User: The target is a BglII/BstYI family type II restriction endonuclease from an unclassified Rickettsia, possibly just one domain: MLYSPKELNNAFAQQFNLRGFHEIIDKYDIVIPNHDKVISNSYKQIDFVKDRVLIEVQFGKYAFMFYDLAKFQYFFNEGKADVGIEIVPCHNLQQQMSTGVSYGEQLVYDIERLKRHFPAVPVYVILIDIGE

The starting binder is a nanobody, numbered sequentially rather than by an antibody scheme: QVQLQESGGGLVQAGGSLRLSCAASGSILFILIMGWYRQAPGKQRELLASITVVGRTKYADSVKDRFTISRDNAKNTVYLQINSLKPEDTAVYYCNSDIIPASGGFGEYWGQGTQVTVSS

A model of the two together, with the target as the first chain:
């Protein structure tokens, strides 16, 4: 039996919403030095925010886990965050989930190798498991 | 089974101080926000203070000059220092926490409360 990323994600979202965590969105235009084009309607978004605590529940590809760190750093630099919380499956749980789910031990490893330079915002990686 | 246990309540004279403690125990993966509430007889439960995992605090206006919240993440414990106590502070004090248990999920947890009684 494989655990559904959608069902797990929905369960977390329901509880976070009940506790007053809300989505934040920062909309912006992309303007780059020495570049004539302006790209409008860009944005960054965090699913669950309360009291400057930013939370992402991520049961997707590893690239999305890593991008969540960049979003935490973005909002930290904008003065809107104190800490990022990345909730991801552990390796054991990932092996019992559908295709396309990565595991958080890889993220923890990469953070330890990069931390002198990135991320500068405090981040907690929470490795969840489902018991037998 | 995650449990929260308050301690440090009791009887104290007006102008005195108490330090309340709340320890979280059981199979806990992570504690996000911890806080303190109180409820006097016949009144609604009121939020007094909260503290995030990185130490950012919030206080109710009624207590911000007299109460101080702190937390020890290594011990999964939150404290409330309550100074310059008044008879109006008499209430049951509850701790509350947003916790990810080791079994997974996320939820709100409450302690059973500790009585603080302030005499004239």
């Amino acid at each position: 039996m494989l655990y559904s990323p959608k069902e797990l994600n929905n369960a977390f979202a329901q509880q976070f919403n009940l506790r007053g965590f809300h989505e934040i969105i920062d909309k912006y235009d992309i303007v780059i030095p020495n570049h004539d084009k302006v790209i409008s309607n860009s944005y960054k978004q965090i699913d669950f925010v309360k009291d400057r605590v930013l939370i992402e529940v991520q049961f997707g590809k590893y690239a999305f886990m890593f991008y969540d760190l960049a979003k935490f750093q973005y909002f930290f630099n904008e003065g809107k965050a104190d800490v990022g919380i990345e909730i991801v499956p552990c390796h054991n749980l990932q092996q019992q989930m559908s295709t396309g789910v990565s595991y958080g031990e890889q993220l923890v490893y990469d953070i330890e190798r990069l931390k002198r330079h990135f991320p500068a915002v405090p981040v907690y990686v929470i490795l969840i498991d489902i018991g037998e | 089974q995650v449990q929260l246990q308050e301690s440090g309540g009791g009887l104290v004279q007006a102008g005195g101080s108490l330090r309340l403690s709340c320890a979280a125990s059981g199979s806990i993966l992570f504690i996000l926000i911890m806080g303190w509430y109180r409820q006097a007889p016949g009144k609604q439960r009121e939020l007094l203070a909260s503290i995030t995992v990185v130490g950012r605090t919030k206080y109710a206006d009624s207590v911000k000059d007299r109460f101080t919240i702190s937390r020890d993440n290594a011990k999964n414990t939150v404290y409330l220092q309550i100074n310059s106590l008044k008879p109006e502070d008499t209430a049951v004090y509850y701790c509350n926490s947003d916790i990810i248990p080791a079994s997974g999920g996320f939820g709100e947890y409450w302690g059973q409360g500790t009585q603080v009684t302030v005499s004239s």

Where does it sit?

Expert: It covers a hydrophobic patch formed by the target's strand residues Val83, Ile85, Tyr124 and Ile126, near helical Phe12 and Phe16. Target Arg19, Lys50, Asp51 and Asp82 form a charged rim. All structures here are computed, as is every verdict on whether binding rises, falls or holds.

User: Binder Val53 in CDR2 rests against target Val83 and Tyr124, and Asp98 in CDR3 forms a salt bridge with target Arg19. Is V53G+D98N predicted to strengthen or weaken binding?

Expert: To weaken it greatly, leaving no reliable pose. Removing a hydrophobic side chain and a charge could each hurt, and their effects can't be separated.

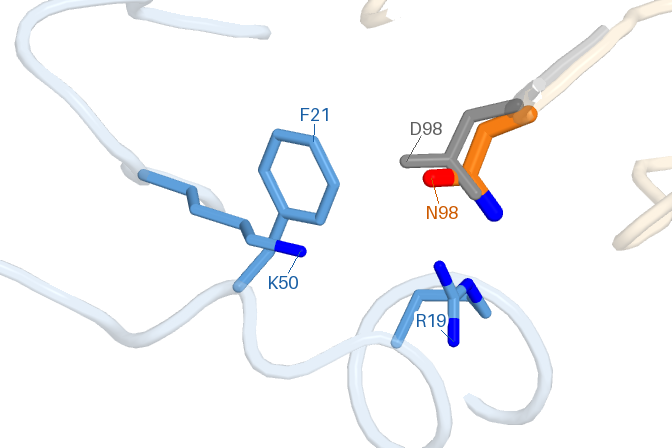
D98N, overlaid on the earlier pose, near target Arg19, Phe21 and Lys50, with the old side chain gray, the new orange and the target blue. Here and below, any dashes link polar atoms that lie close in one sampled model; the discussion ignores those that don't recur across predictions.

User: Would V53N alone, at that contact with target Val83 and Tyr124, bind differently from the starting design?

Expert: Yes, much more weakly, by prediction. Asparagine only grazes the patch, probably because a polar amide suits it poorly.

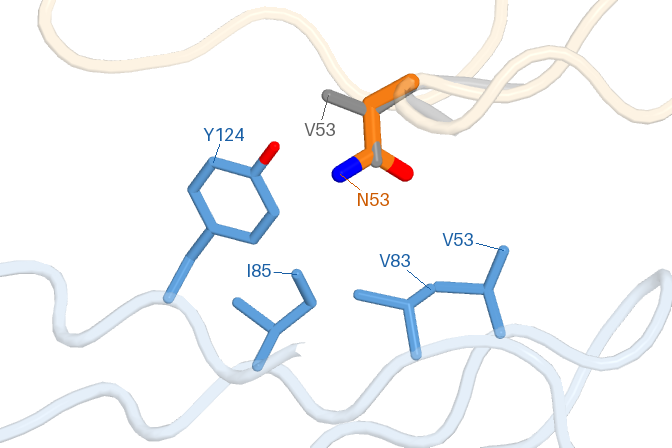
V53N with target Val53, Val83, Ile85 and Tyr124.

User: Binder Leu32 in CDR1 touches target Phe21 and Ile55. Does L32I improve affinity?

Expert: Yes, predicted affinity improves, making this the current lead. Isoleucine keeps both contacts and adds target Phe16 and Ile85. Its branching nearer the backbone may fit this hydrophobic spot better.

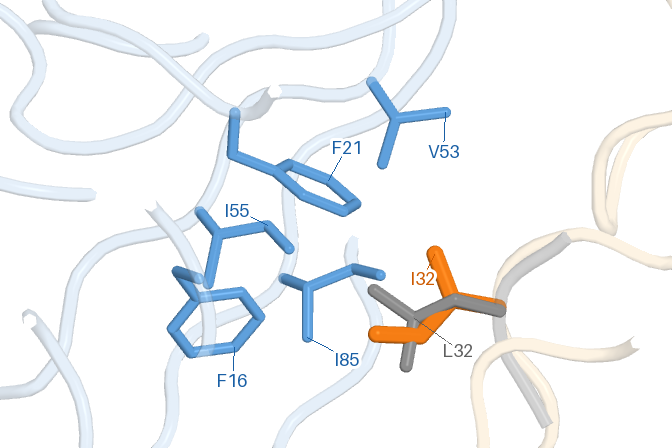
L32I with target Phe16, Phe21, Ile55 and Ile85.

User: Binder Gly105 in CDR3 brushes target Phe12. Rate G105A as positive, negative or null for affinity.

Expert: Null, by prediction. Alanine makes no lasting contact, so its methyl apparently adds nothing.

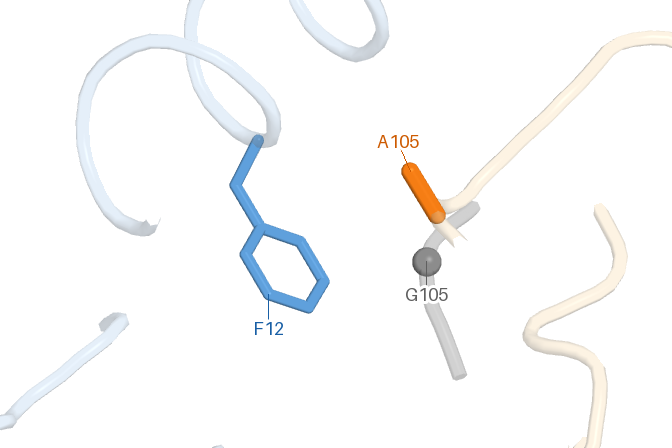
G105A with target Phe12.

User: Binder Thr52 in CDR2 lies against the target's Val53. Is T52N expected to strengthen or weaken binding?

Expert: Neither. Asparagine keeps that contact and hydrogen-bonds to target Asp82 and the backbone of Asp51. These bonds may merely replace ones to water.

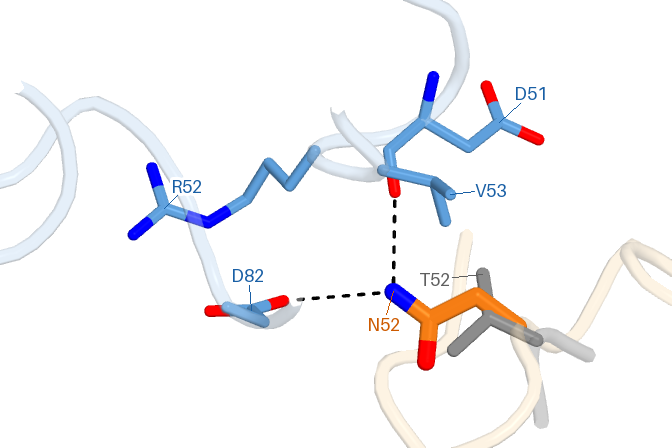
T52N with target Asp51, Val53 and Asp82.

User: Binder Ile100 in CDR3 meets target Ile87 and Ile126. Would I100L bind differently from the current lead?

Expert: Essentially no differently, as modelled. Leucine only skims those residues and target Phe12, suggesting that a tight fit isn't essential here.

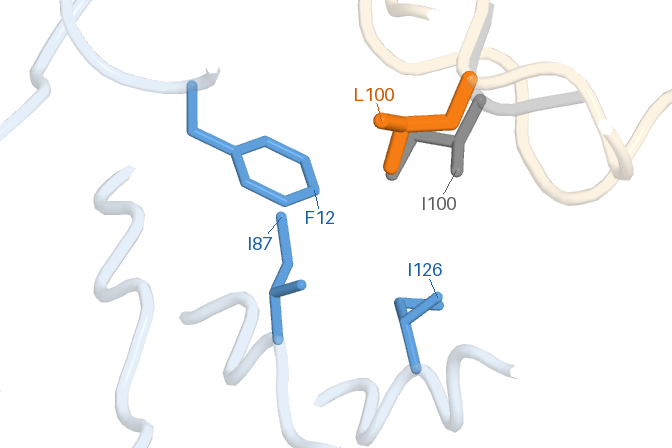
I100L with target Phe12, Ile87 and Ile126.

User: Binder Phe30 in CDR1 nestles against target Ile85, Tyr124 and Ile126. Does F30L improve affinity?

Expert: No, predicted affinity is steady. Leucine reaches the same residues, so an aromatic ring seems unnecessary.

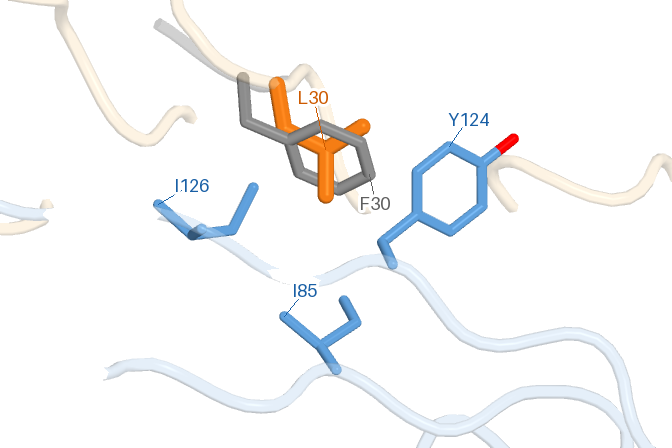
F30L with target Ile85, Tyr124 and Ile126.

User: Binder Leu29 in CDR1 leans on target Ile126 and Ile128. How does L29W rate?

Expert: Negative for predicted affinity. Tryptophan touches target Ile128 and Asp129 but loses Ile126, perhaps being too bulky to settle there.

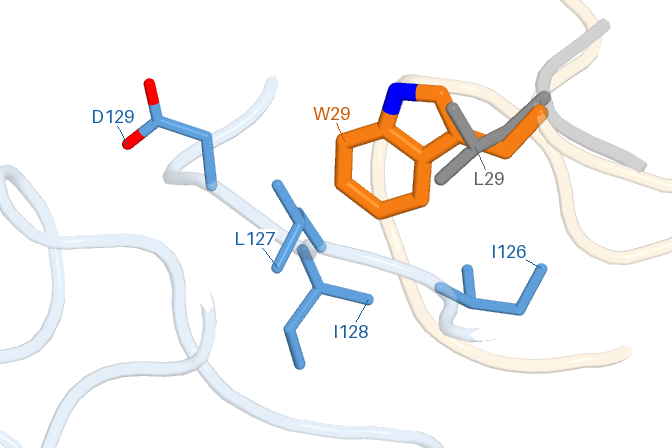
L29W with target Ile126, Ile128 and Asp129.

User: L29Q+F106S changes that leucine along with CDR3's Phe106, which contacts target Phe12, Gln15, Phe16 and Arg19. Is predicted binding stronger or weaker?

Expert: About the same. Gln29 keeps target Ile126 and hydrogen-bonds to the backbone of Leu127, while Ser106 retains only Phe16. Either the ring matters less than its contacts suggest, or the changes offset each other.

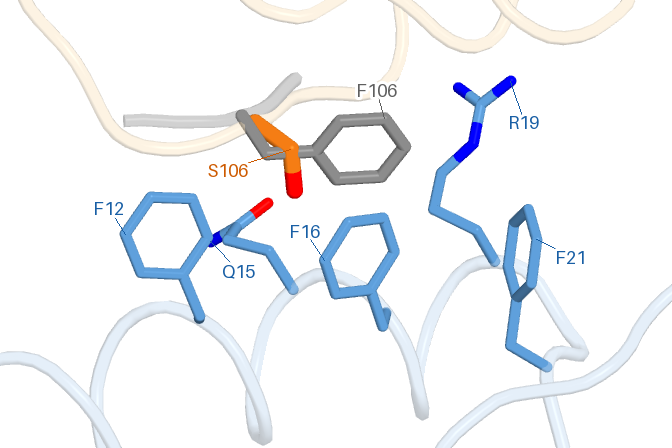
F106S with target Phe12, Gln15, Phe16, Arg19 and Phe21.

User: Binder Ser103 in CDR3 just reaches target Asp129. Would S103P bind any differently?

Expert: Yes, more strongly in the prediction, so it joins L32I in the current lead. Proline sits against target Ile130, and its ring may also steady the binder's loop.

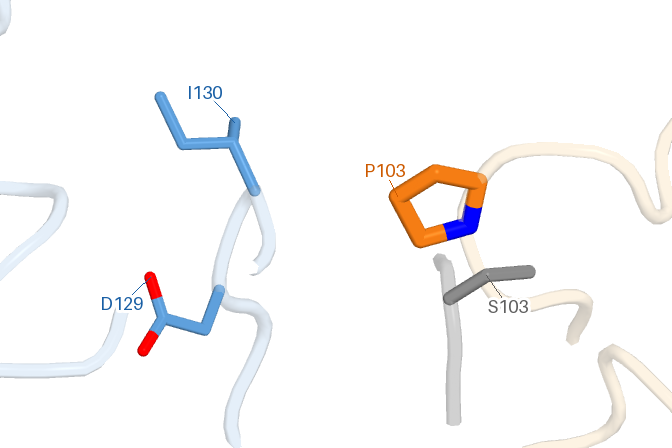
S103P with target Asp129 and Ile130.

User: Binder Ile33 in CDR1 presses against target Lys50 and Asp51. Does I33V improve affinity?

Expert: No, predicted affinity drops sharply. Valine holds no stable contact, and neighboring Ile32 loses target Phe21 and Ile55. The extra carbon of isoleucine probably helps seat this stretch of CDR1.

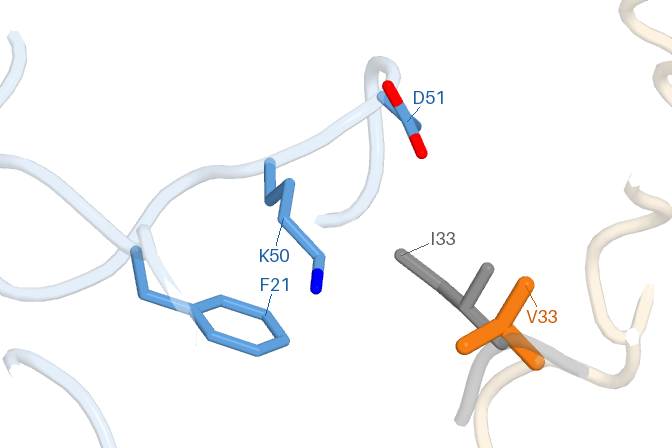
I33V with target Phe21, Lys50 and Asp51.

User: In the current lead, binder Leu29 touches target Ile126. How does L29M rate?

Expert: Null for computed affinity. Methionine keeps that contact, as glutamine did, which suggests that a slender, flexible side chain fits.

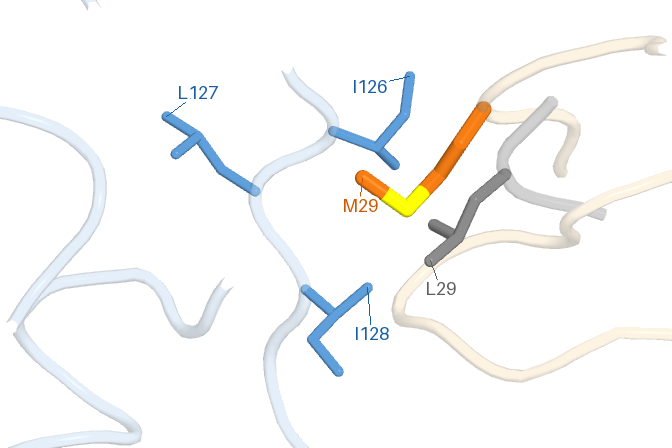
L29M with target Ile126, Leu127 and Ile128.

User: Binder Tyr109 in CDR3 grazes target Gln15. Is Y109F predicted to strengthen or weaken binding?

Expert: Neither. Phenylalanine makes no persistent contact, so the position appears peripheral.

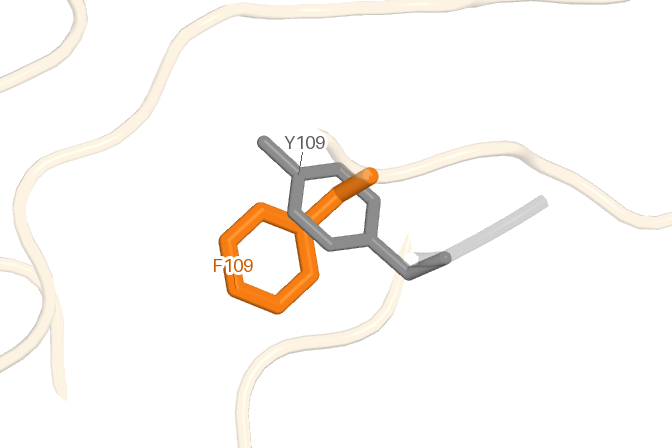
Y109F, with the old binder overlaid on the new pose and no target residue near enough to draw.

User: Binder Thr57 in CDR2 has no regular contact, while Asp98 now forms salt bridges with target Arg19 and Lys50 and touches Phe21. Would T57P+D98Y bind differently?

Expert: Yes, it is predicted to bind more strongly, and both changes enter the current lead. Tyr98 lies against target Arg19 and Phe21 and hydrogen-bonds to Lys50, while Pro57 stays off the target. The ring may repay the lost salt bridges, or proline may shape CDR2; neither change appears alone to settle it.

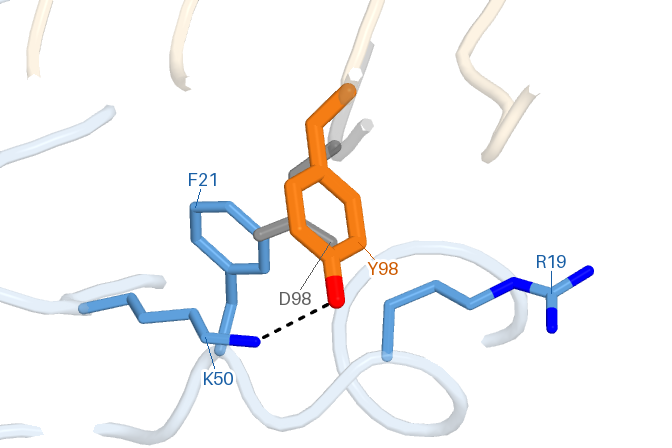
D98Y with target Arg19, Phe21 and Lys50.

User: Binder Glu108 in CDR3 lies against target Arg19 in a salt bridge. Does E108W improve affinity?

Expert: No, predicted affinity falls steeply, and no dependable pose emerges. Target Arg19 loses its remaining acidic partner, and tryptophan's bulk may also interfere.

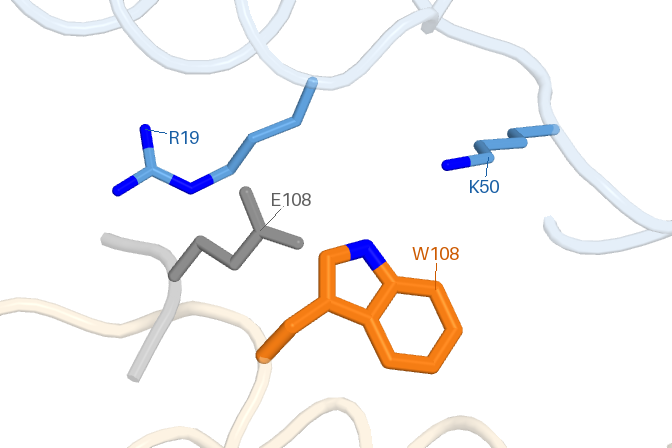
E108W with target Arg19 and Lys50.

User: Binder Phe30 still contacts target Ile85, Tyr124 and Ile126. How does F30Y rate?

Expert: Strongly negative in the prediction, with no trustworthy pose. Since leucine is tolerated, the likely trouble is forcing a polar hydroxyl into a tight hydrophobic site.

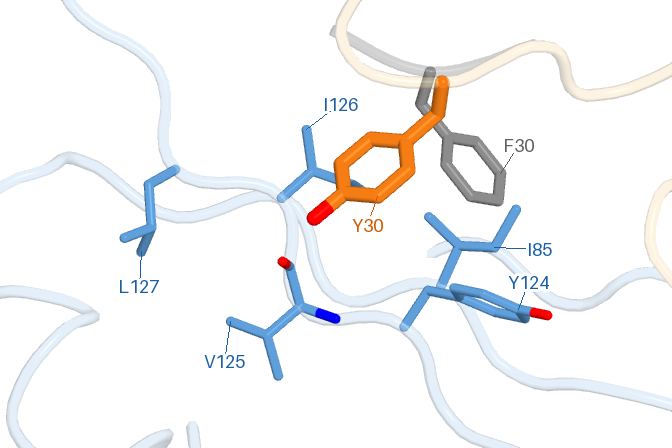
F30Y, overlaid on the earlier pose, with target Ile85, Tyr124 and Ile126.

User: Binder Tyr98 touches target Arg19 and Phe21 and hydrogen-bonds to Lys50. Is Y98R expected to strengthen or weaken binding?

Expert: To weaken it greatly. The binder adopts a different pose, with Arg98 just brushing target Asp129 and Gly131. Repulsion from target Arg19 and Lys50 is a plausible cause, since both aspartate and tyrosine are accommodated.

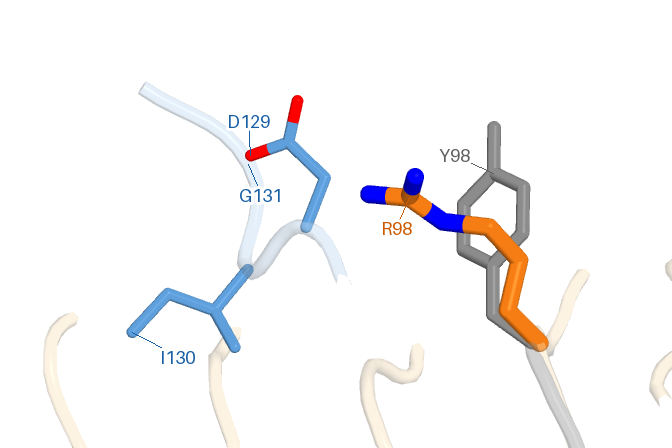
Y98R, with the old binder overlaid on the new pose, near target Asp129, Ile130 and Gly131.

User: Which design is best overall?

Expert: The one carrying L32I+T57P+D98Y+S103P, which has a confidently modelled interface and is predicted to bind far better than the start: QVQLQESGGGLVQAGGSLRLSCAASGSILFIIIMGWYRQAPGKQRELLASITVVGRPKYADSVKDRFTISRDNAKNTVYLQINSLKPEDTAVYYCNSYIIPAPGGFGEYWGQGTQVTVSS

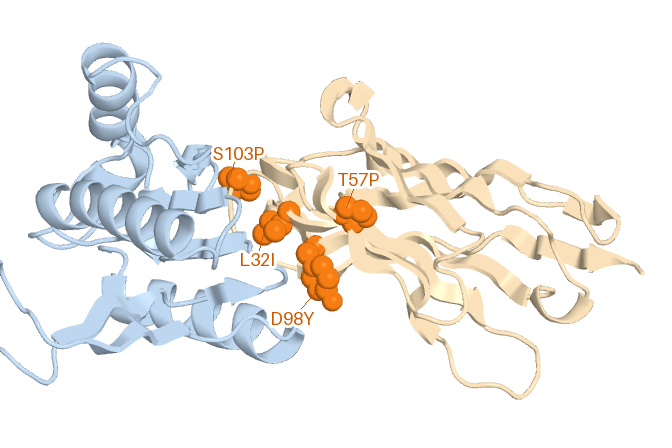
The final complex, with the target pale blue, the binder pale orange and the changed side chains as orange spheres.

User: What does this target want from a binder?

Expert: The predictions favor closely fitted hydrophobic side chains: phenylalanine or leucine at binder position 30, isoleucine at 32 and 33, and valine at 53. Beside target Arg19 and Lys50, they favor keeping binder Glu108 and placing tyrosine at 98, a gain seen only together with Pro57. Proline at 103 suits the target loop around Ile130. Binder positions 52, 100, 105 and 109 tolerate modest substitutions, and 29 accepts slender side chains.

They disfavor added polarity at binder positions 30 and 53, shortening Ile33, tryptophan at 29 or 108, and a positive charge at 98.